Designing a minibinder against Marinobacter phosphoglycolate phosphatase

The target is phosphoglycolate phosphatase from Marinobacter, or possibly one domain of it: MIDTYLFDWGGTLMVDFPGTPGKMCDWKVVQAVDGAPEALEFLSQSAKIYVATGAEESSESEIKGAFSRVGLDKFVSGYFCKSNVGLPKGSPEFLEAILNRLGLPASRAAVVGDSFVKDIKPAMRLGIKPIWLTQENAPRGTEVRVIRSLRELCI

The starting design is a helical minibinder of 75 residues: QLSEEELDRLVEIVAQLLQASQYRQQARALRRFRERVRRREEEGEDDEDTEEMREQFVYALQYYLQKLMEEAEQQ

The two are predicted to dock like this:
Amino acid sequence: MIDTYLFDWGGTLMVDFPGTPGKMCDWKVVQAVDGAPEALEFLSQSAKIYVATGAEESSESEIKGAFSRVGLDKFVSGYFCKSNVGLPKGSPEFLEAILNRLGLPASRAAVVGDSFVKDIKPAMRLGIKPIWLTQENAPRGTEVRVIRSLRELCI
Amino acid sequence: QLSEEELDRLVEIVAQLLQASQYRQQARALRRFRERVRRREEEGEDDEDTEEMREQFVYALQYYLQKLMEEAEQQ
């Protein structure tokens, strides 16, 4: 039974406009991804929600501030990033460290992200349920839940 | 320098092309971003903050145009 969700930040919960200079938390305009408030409100009723991001230059408080600006912080139980995990997201140990801090077996967690390589593949290796937000088809022979919209999490 | 009407038309063209190329979320995000910038401009805000918002929007628009051109060359 999944009772904990680890969401990526850019491209998953908040719109990542590549090419925009600076850190997303410093952007004049930040936006929630379509369906994010609905999904987080729904899941928060029965699960804990954490952000697990590869952002290297943003502190936990800066990330929390960005989520407050789009009204999502109230659904999030915590934020994990390089500065507070001590490991970059590209490190194979990043998700493992998060699970250890939460005292959580992989079988009770899901990862939601838009990058197969950065989010989904590491989750699969650790036995964390992978949920891929994409318009692509799942790779043949893999057990990856593909969603086209965050609203699909509201089932 | 584009008029607001010309910018609205360009944004809609880019958004429709993004949607046709399987970038539906990006098309929705671009339309929402343009609407937020336009609303601030209609409220009579002609200040540094409004200029920064417009610059951020232009960066996003330029990125999507380049991405669409790259996709067209692969077809």

The site is made of target loops. One stretch runs through Val15, Phe17, Pro18, Gly19, Thr20 and Pro21, and another from Trp27 to Asp34, with Gln135, Arg148 and Ser149 nearby. It offers nonpolar side chains, exposed backbone, and charges at Lys28 and Asp34.

The binder meets it with two helices. From its second helix, Ala29 and Phe33 touch nonpolar residues, while Arg28, Arg32 and Arg36 make polar contacts. From its third, Asp49, Glu52, Met53 and Gln56 gather around target Lys28 and Val29, and Tyr59, Ala60 and Tyr63 follow the loop from Phe17 to Pro21.

Every structure and change in binding described here comes from a computational model, not from an experiment. Each candidate makes one substitution in the incumbent, the best design so far, and is compared with it.

Candidate 1. Due to Ala60→Val, the predicted interaction is reinforced. On the third helix, alanine already touches target Phe17. Valine keeps that contact, and binder Tyr63 now reaches target Gly19. The two extra methyl groups probably fit more snugly against the aromatic ring. Val60 joins the incumbent.

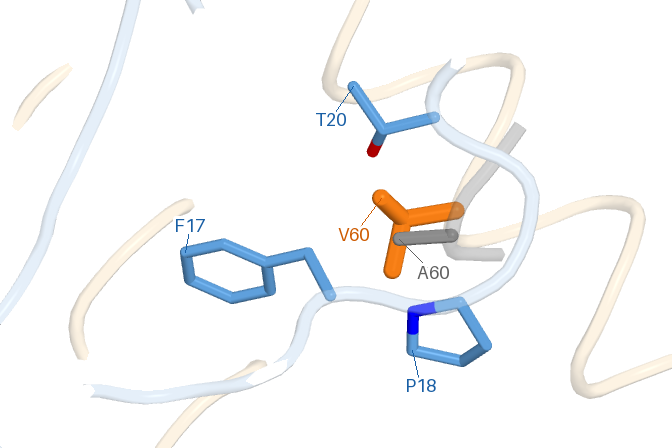
Ala60→Val beside target Phe17, Pro18 and Thr20, with the old side chain in gray, the new one in orange and target residues in blue. Each close-up shows one of several predicted models, with close polar atoms joined by dashes; the text follows the consensus of the predictions, so the two can differ.

Candidate 2. With Phe33→Ile, the modelled association seems to deteriorate sharply. Phenylalanine extends from the second helix to rest against target Phe17 and Val29. With isoleucine, the model cannot place the binder reliably, so the new contacts are unknown. A shorter, branched side chain may be unable to span both partners as the flat ring does. Phe33 stays.

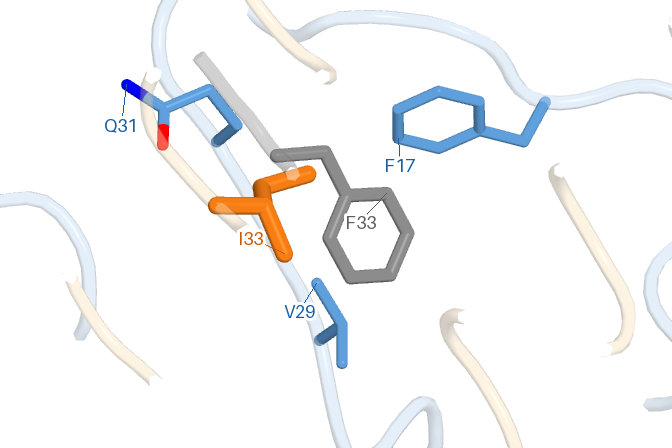
Phe33→Ile near target Phe17, Val29 and Gln31.

Candidate 3. The way I read the prediction, Glu52→Trp is a loss for binding. This third-helix glutamate lies against target Lys28 and forms a salt bridge with it. Tryptophan keeps only the packing, and farther along the helix, binder Tyr59 and Tyr63 lose target Pro21 and Gly19, respectively. The bulky ring may nudge the helix out of position. Glu52 is retained.

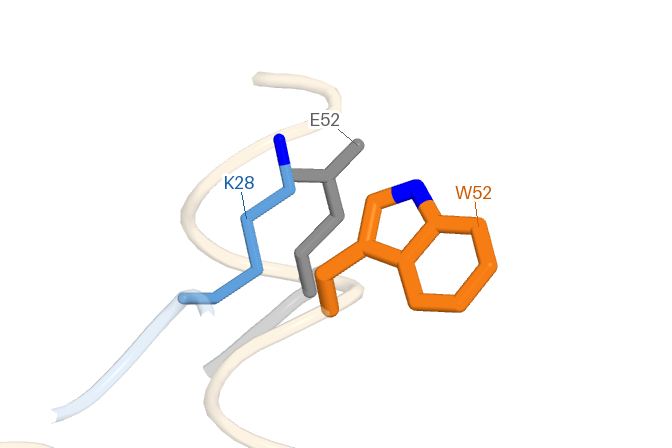
Glu52→Trp next to target Lys28.

Candidate 4. The Gln25→Met variant is about the same as the incumbent in predicted binding. On the second helix, glutamine only grazes target Val33, Asp34, Leu133, Arg148 and Ser149. Methionine settles against Val33 and Leu133, a reasonable chemical match, yet the added packing brings no clear benefit. The incumbent keeps Gln25.

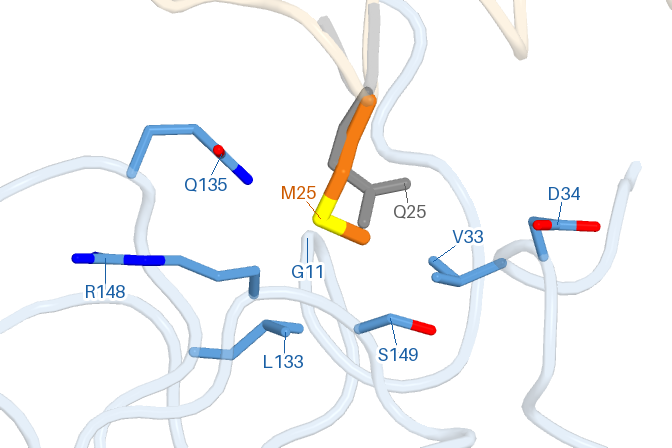
Gln25→Met among target Val33, Asp34, Leu133, Arg148 and Ser149.

Candidate 5. Once Gln56→Leu is introduced, the computed interaction weakens greatly. This third-helix glutamine sits against target Thr20 and Val29 and hydrogen-bonds to the Val29 backbone. The leucine variant yields no trustworthy arrangement of the complex. Leucine's side chain cannot form hydrogen bonds, so it may leave that backbone without a partner. The substitution is dropped.

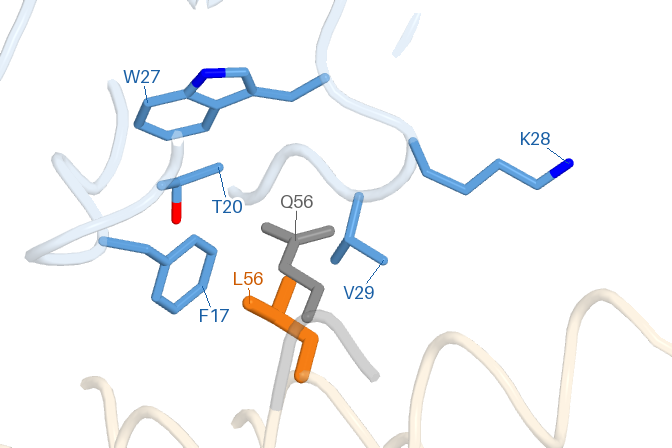
Gln56→Leu near target Phe17, Thr20 and Val29.

Candidate 6. Against the incumbent, the Gln56→Tyr variant loses heavily on predicted affinity. Again the binder's placement is too uncertain for its contacts to be read. Tyrosine can hydrogen-bond, but its hydroxyl sits at the end of a rigid ring, probably ill placed to replace glutamine's bond to target Val29. Gln56 remains.

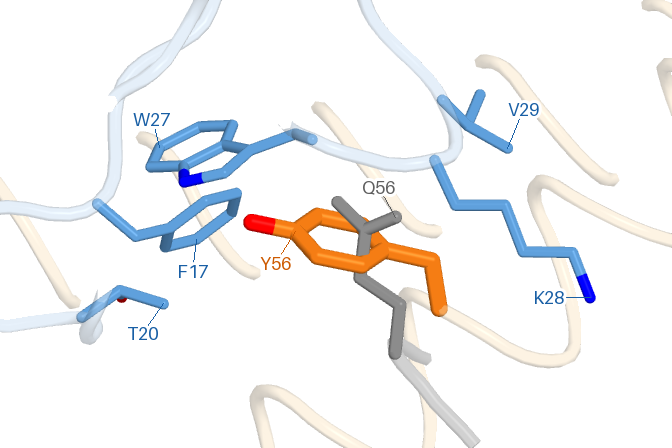
Gln56→Tyr near target Phe17, Thr20 and Val29.

Candidate 7. Due to Tyr59→Arg, the modelled interaction is strongly reinforced. Both residues lean from the third helix onto target Pro21, and the only other change is that binder Tyr63 lets go of target Gly19. Arginine's long chain can lie along a proline while its charged tip stays in water, but the contacts do not explain so large an effect. Arg59 is carried forward alongside Val60.

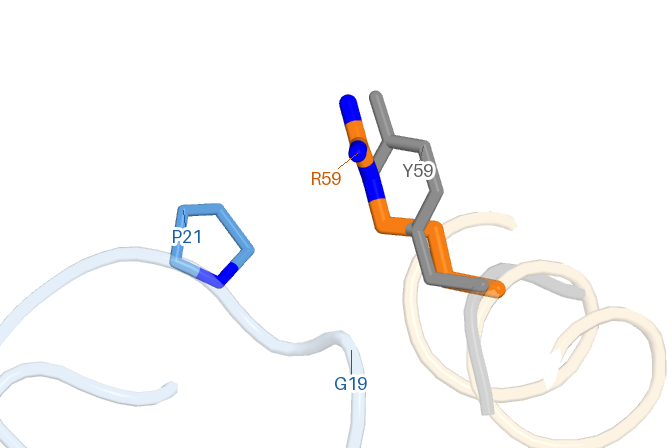
Tyr59→Arg beside target Gly19 and Pro21.

Candidate 8. With Val60→Ser, the predicted association seems to deteriorate severely. In the incumbent, valine nestles against both target Phe17 and Pro18. Serine gives up that packing for a hydrogen bond to the Pro18 backbone. Together with the alanine comparison, this suggests that nonpolar bulk is worth more here than a polar bond. Val60 holds its place.

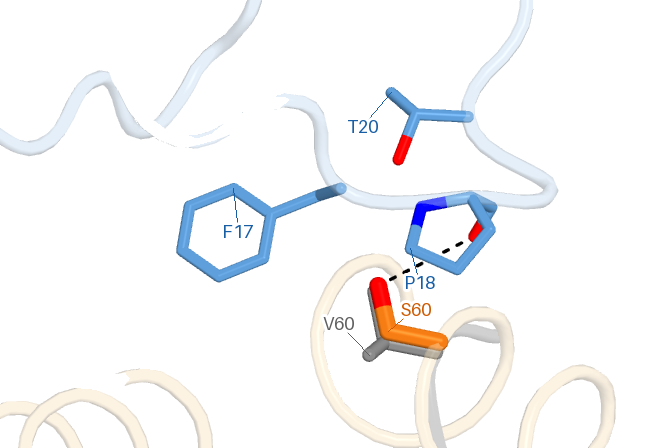
Val60→Ser beside target Phe17, Pro18 and Thr20.

Candidate 9. As I see the model's result, Tyr64→Met is a loss for binding. Tyrosine, on the third helix, rests on target Pro18. Methionine does too, and binder Tyr63 regains target Gly19, so the contacts alone do not account for the decline. Aromatic faces stack well on proline rings, and a flexible chain may be a poorer substitute. Tyr64 stays.

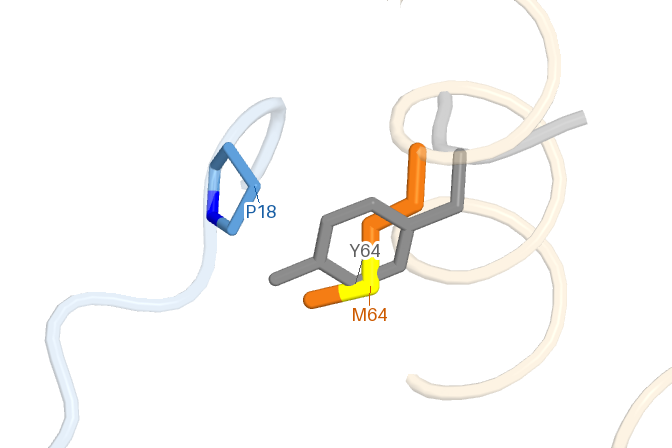
Tyr64→Met next to target Pro18.

Candidate 10. The Ala29→Val variant is predicted to be a much weaker binder than the incumbent. This second-helix alanine touches target Val15, and its backbone hydrogen-bonds to target Gln31. Valine keeps Val15 and adds target Phe17, but the hydrogen bond disappears. The larger side chain probably holds the helix too far from the loop. Ala29 is kept.

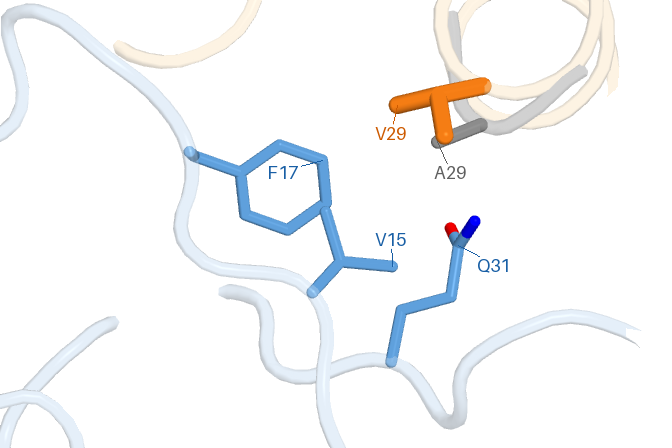
Ala29→Val near target Val15, Phe17 and Gln31.

Candidate 11. Once Gln22→Phe is introduced, the predicted interaction weakens. This residue lies in a binder loop and only brushes target Gln135, as does its replacement. The contacts offer no explanation, though a nonpolar ring with little to bury itself against may suit the spot less than a polar amide. The incumbent is unchanged.

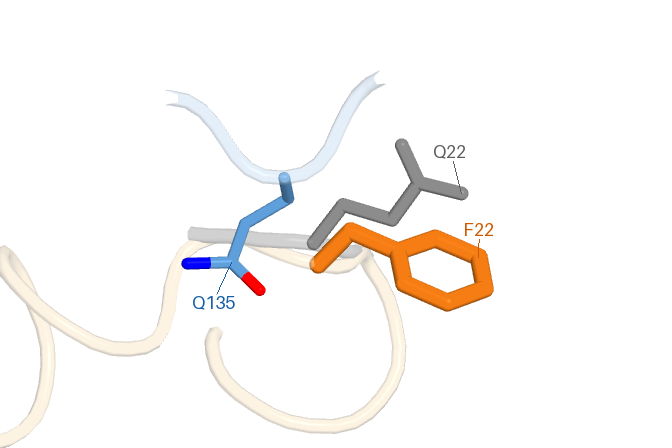
Gln22→Phe near target Gln135.

Candidate 12. Against the incumbent, the Gln22→Trp variant loses by a wide margin on computed affinity. Tryptophan likewise makes only glancing contact with target Gln135. The larger ring costs more than phenylalanine does, which could mean that aromatic bulk disturbs the binder's loop, although the contacts do not show this. Gln22 is retained.

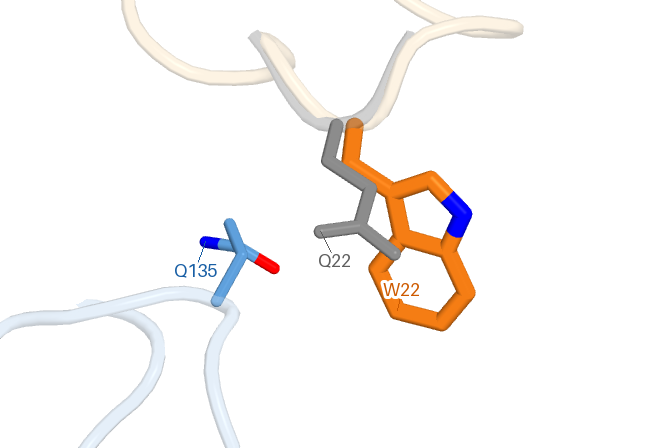
Gln22→Trp near target Gln135.

Candidate 13. Due to Phe33→Tyr, the predicted interaction is badly undermined. The ring still meets target Phe17 and Val29, but binder Gln56 loses both its packing against Val29 and its hydrogen bond to that residue's backbone. The added hydroxyl seems to dislodge a neighbor. Considering isoleucine as well, the position appears to need phenylalanine's particular shape, and Phe33 stays.

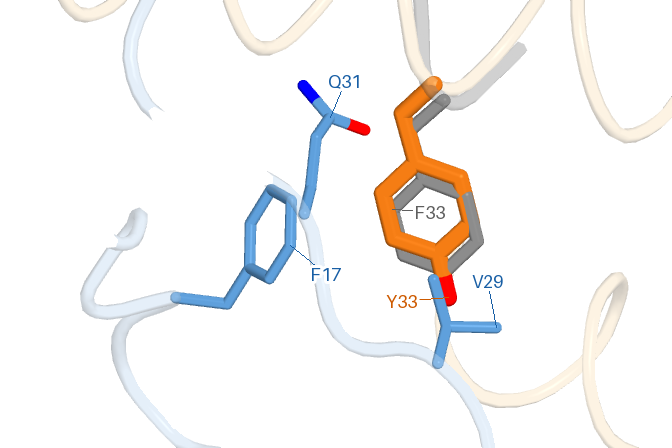
Phe33→Tyr near target Phe17, Val29 and Gln31.

Candidate 14. With Tyr64→Asp, the modelled association seems to deteriorate steeply. The short, charged aspartate scarcely reaches target Pro18, and binder Tyr63 picking up target Gly19 does not compensate. Tyrosine, methionine and aspartate fare in that order, suggesting that this proline favors a broad, largely nonpolar cover. Tyr64 remains.

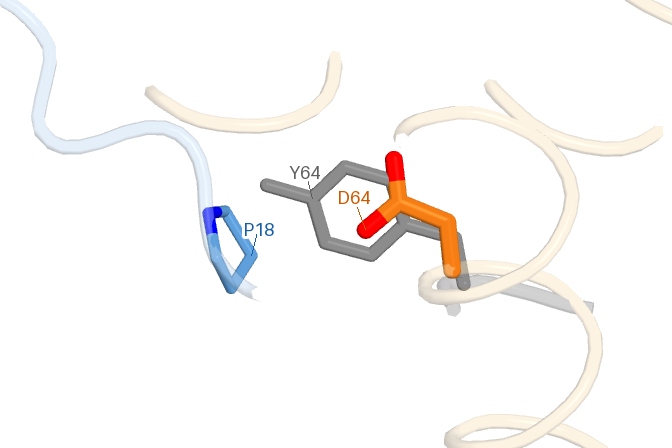
Tyr64→Asp next to target Pro18.

Candidate 15. On my reading of the prediction, Gln56→His is a major loss for binding. Histidine touches and hydrogen-bonds to target Thr20 but abandons target Val29 altogether. Binder Arg24 gains a hydrogen bond to target Gln135, while binder Glu52 stops packing against target Lys28. As with leucine and tyrosine, the likely trouble is a failure to reproduce glutamine's reach to the Val29 backbone. Gln56 is kept.

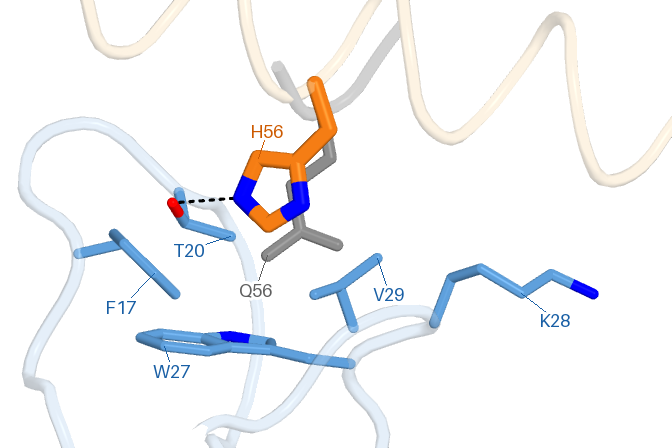
Gln56→His near target Thr20, Lys28 and Val29.

Candidate 16. The Glu52→Ser variant is much like the incumbent in predicted binding. Serine still touches target Lys28 but cannot form the salt bridge. That bridge therefore looks dispensable, perhaps because binder Asp49 also pairs with the lysine. It follows that tryptophan's penalty here more likely comes from its bulk than from the missing charge. With nothing gained, Glu52 stays.

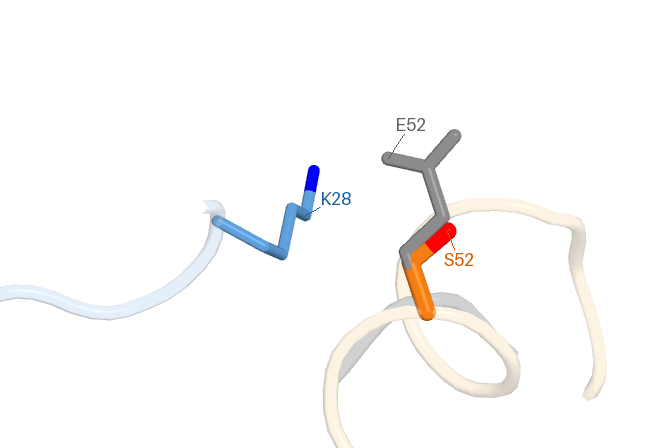
Glu52→Ser next to target Lys28.

Candidate 17. Once Gln25→Met is introduced, this time with Arg59 present, the computed interaction persists essentially unaltered. Glutamine skims target Val33 and Arg148, whereas methionine again lies against target Val33 and Leu133. The same result in both backgrounds suggests that covering this patch adds little. The incumbent again keeps Gln25.

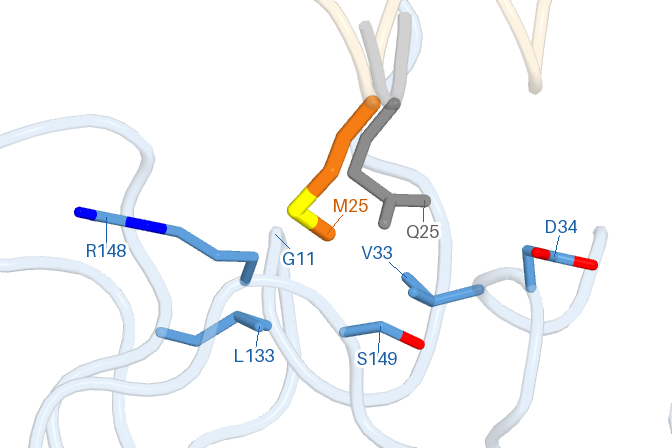
Gln25→Met among target Val33, Leu133 and Arg148.

Candidate 18. Against the incumbent, the Ala29→Leu variant loses badly on predicted affinity. Leucine still touches target Val15, but the backbone hydrogen bond to target Gln31 is gone. Binder Arg32 and Arg36 also lose their contacts with Gln31, and binder Arg28 loses its salt bridge to target Asp34. Like valine, leucine seems to wedge the second helix away. Ala29 remains.

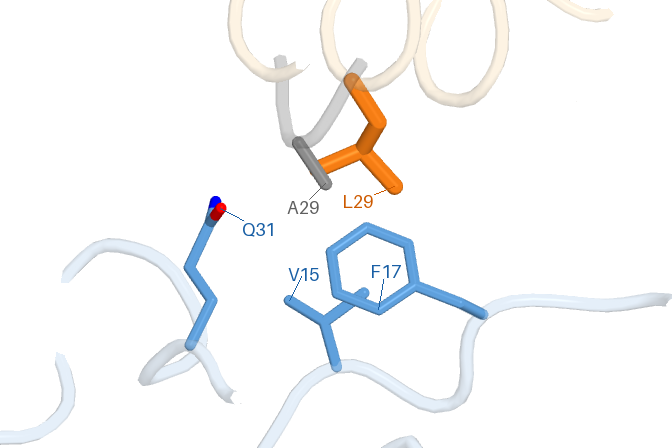
Ala29→Leu near target Val15, Phe17 and Gln31.

Candidate 19. Due to Tyr63→Ala, the predicted interaction is reinforced. From the third helix, alanine touches target Pro18 just as tyrosine does, so the contacts leave the gain unexplained. Perhaps a methyl group suffices beside binder Tyr64, and alanine's strong helix preference may also help. Ala63 joins the incumbent.

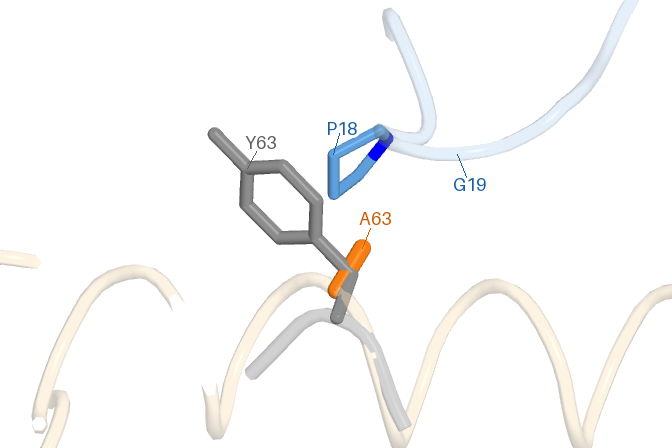
Tyr63→Ala beside target Pro18 and Gly19.

The best design overall carries Ala60→Val, Tyr59→Arg and Tyr63→Ala. It is predicted to bind far better than the starting design, and its interface is modelled with confidence.

Its sequence is: QLSEEELDRLVEIVAQLLQASQYRQQARALRRFRERVRRREEEGEDDEDTEEMREQFVRVLQAYLQKLMEEAEQQ

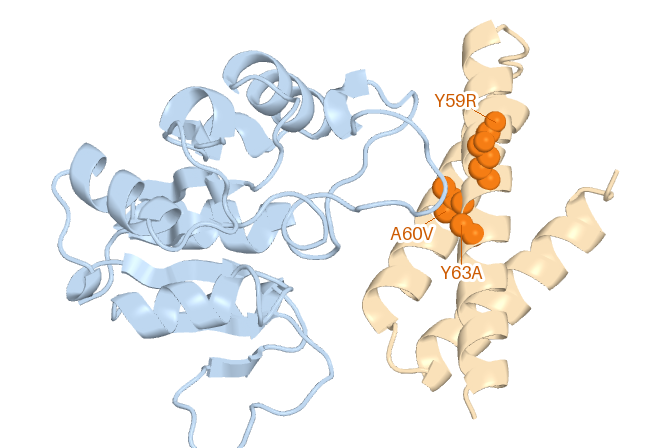
The whole final complex, with the target in pale blue, the binder in pale orange and the side chains that differ from the start as orange spheres.

The predictions favor a binder that fits closely against the target's nonpolar loop residues while satisfying the backbone beside them. Three binder positions tolerate none of the replacements tried. Position 29 needs to be small, as alanine is, to sit by target Val15 and keep its backbone bond to target Gln31. Position 33 needs phenylalanine against target Phe17 and Val29. Position 56 needs glutamine's amide, bonded to the target Val29 backbone.

Along the target's loop from Phe17 to Pro21, the model prefers a compact nonpolar valine at binder position 60, a small alanine at 63 and an aromatic tyrosine at 64. It strongly prefers arginine to tyrosine at 59, although Arg59 is not among the final model's clear contacts. Salt bridges from binder Arg28 to target Asp34 and from binder Asp49 to target Lys28 persist, but neither binder position is tested directly. Binder positions 25 and 52 are more forgiving, accepting methionine and serine respectively.

The predictions argue against enlarging binder position 29, placing aromatic rings at 22 or tryptophan at 52, and putting short polar residues at 60 or 64. Above all, they disfavor gaining a new contact at the expense of the hydrogen bonds to target Val29 and Gln31.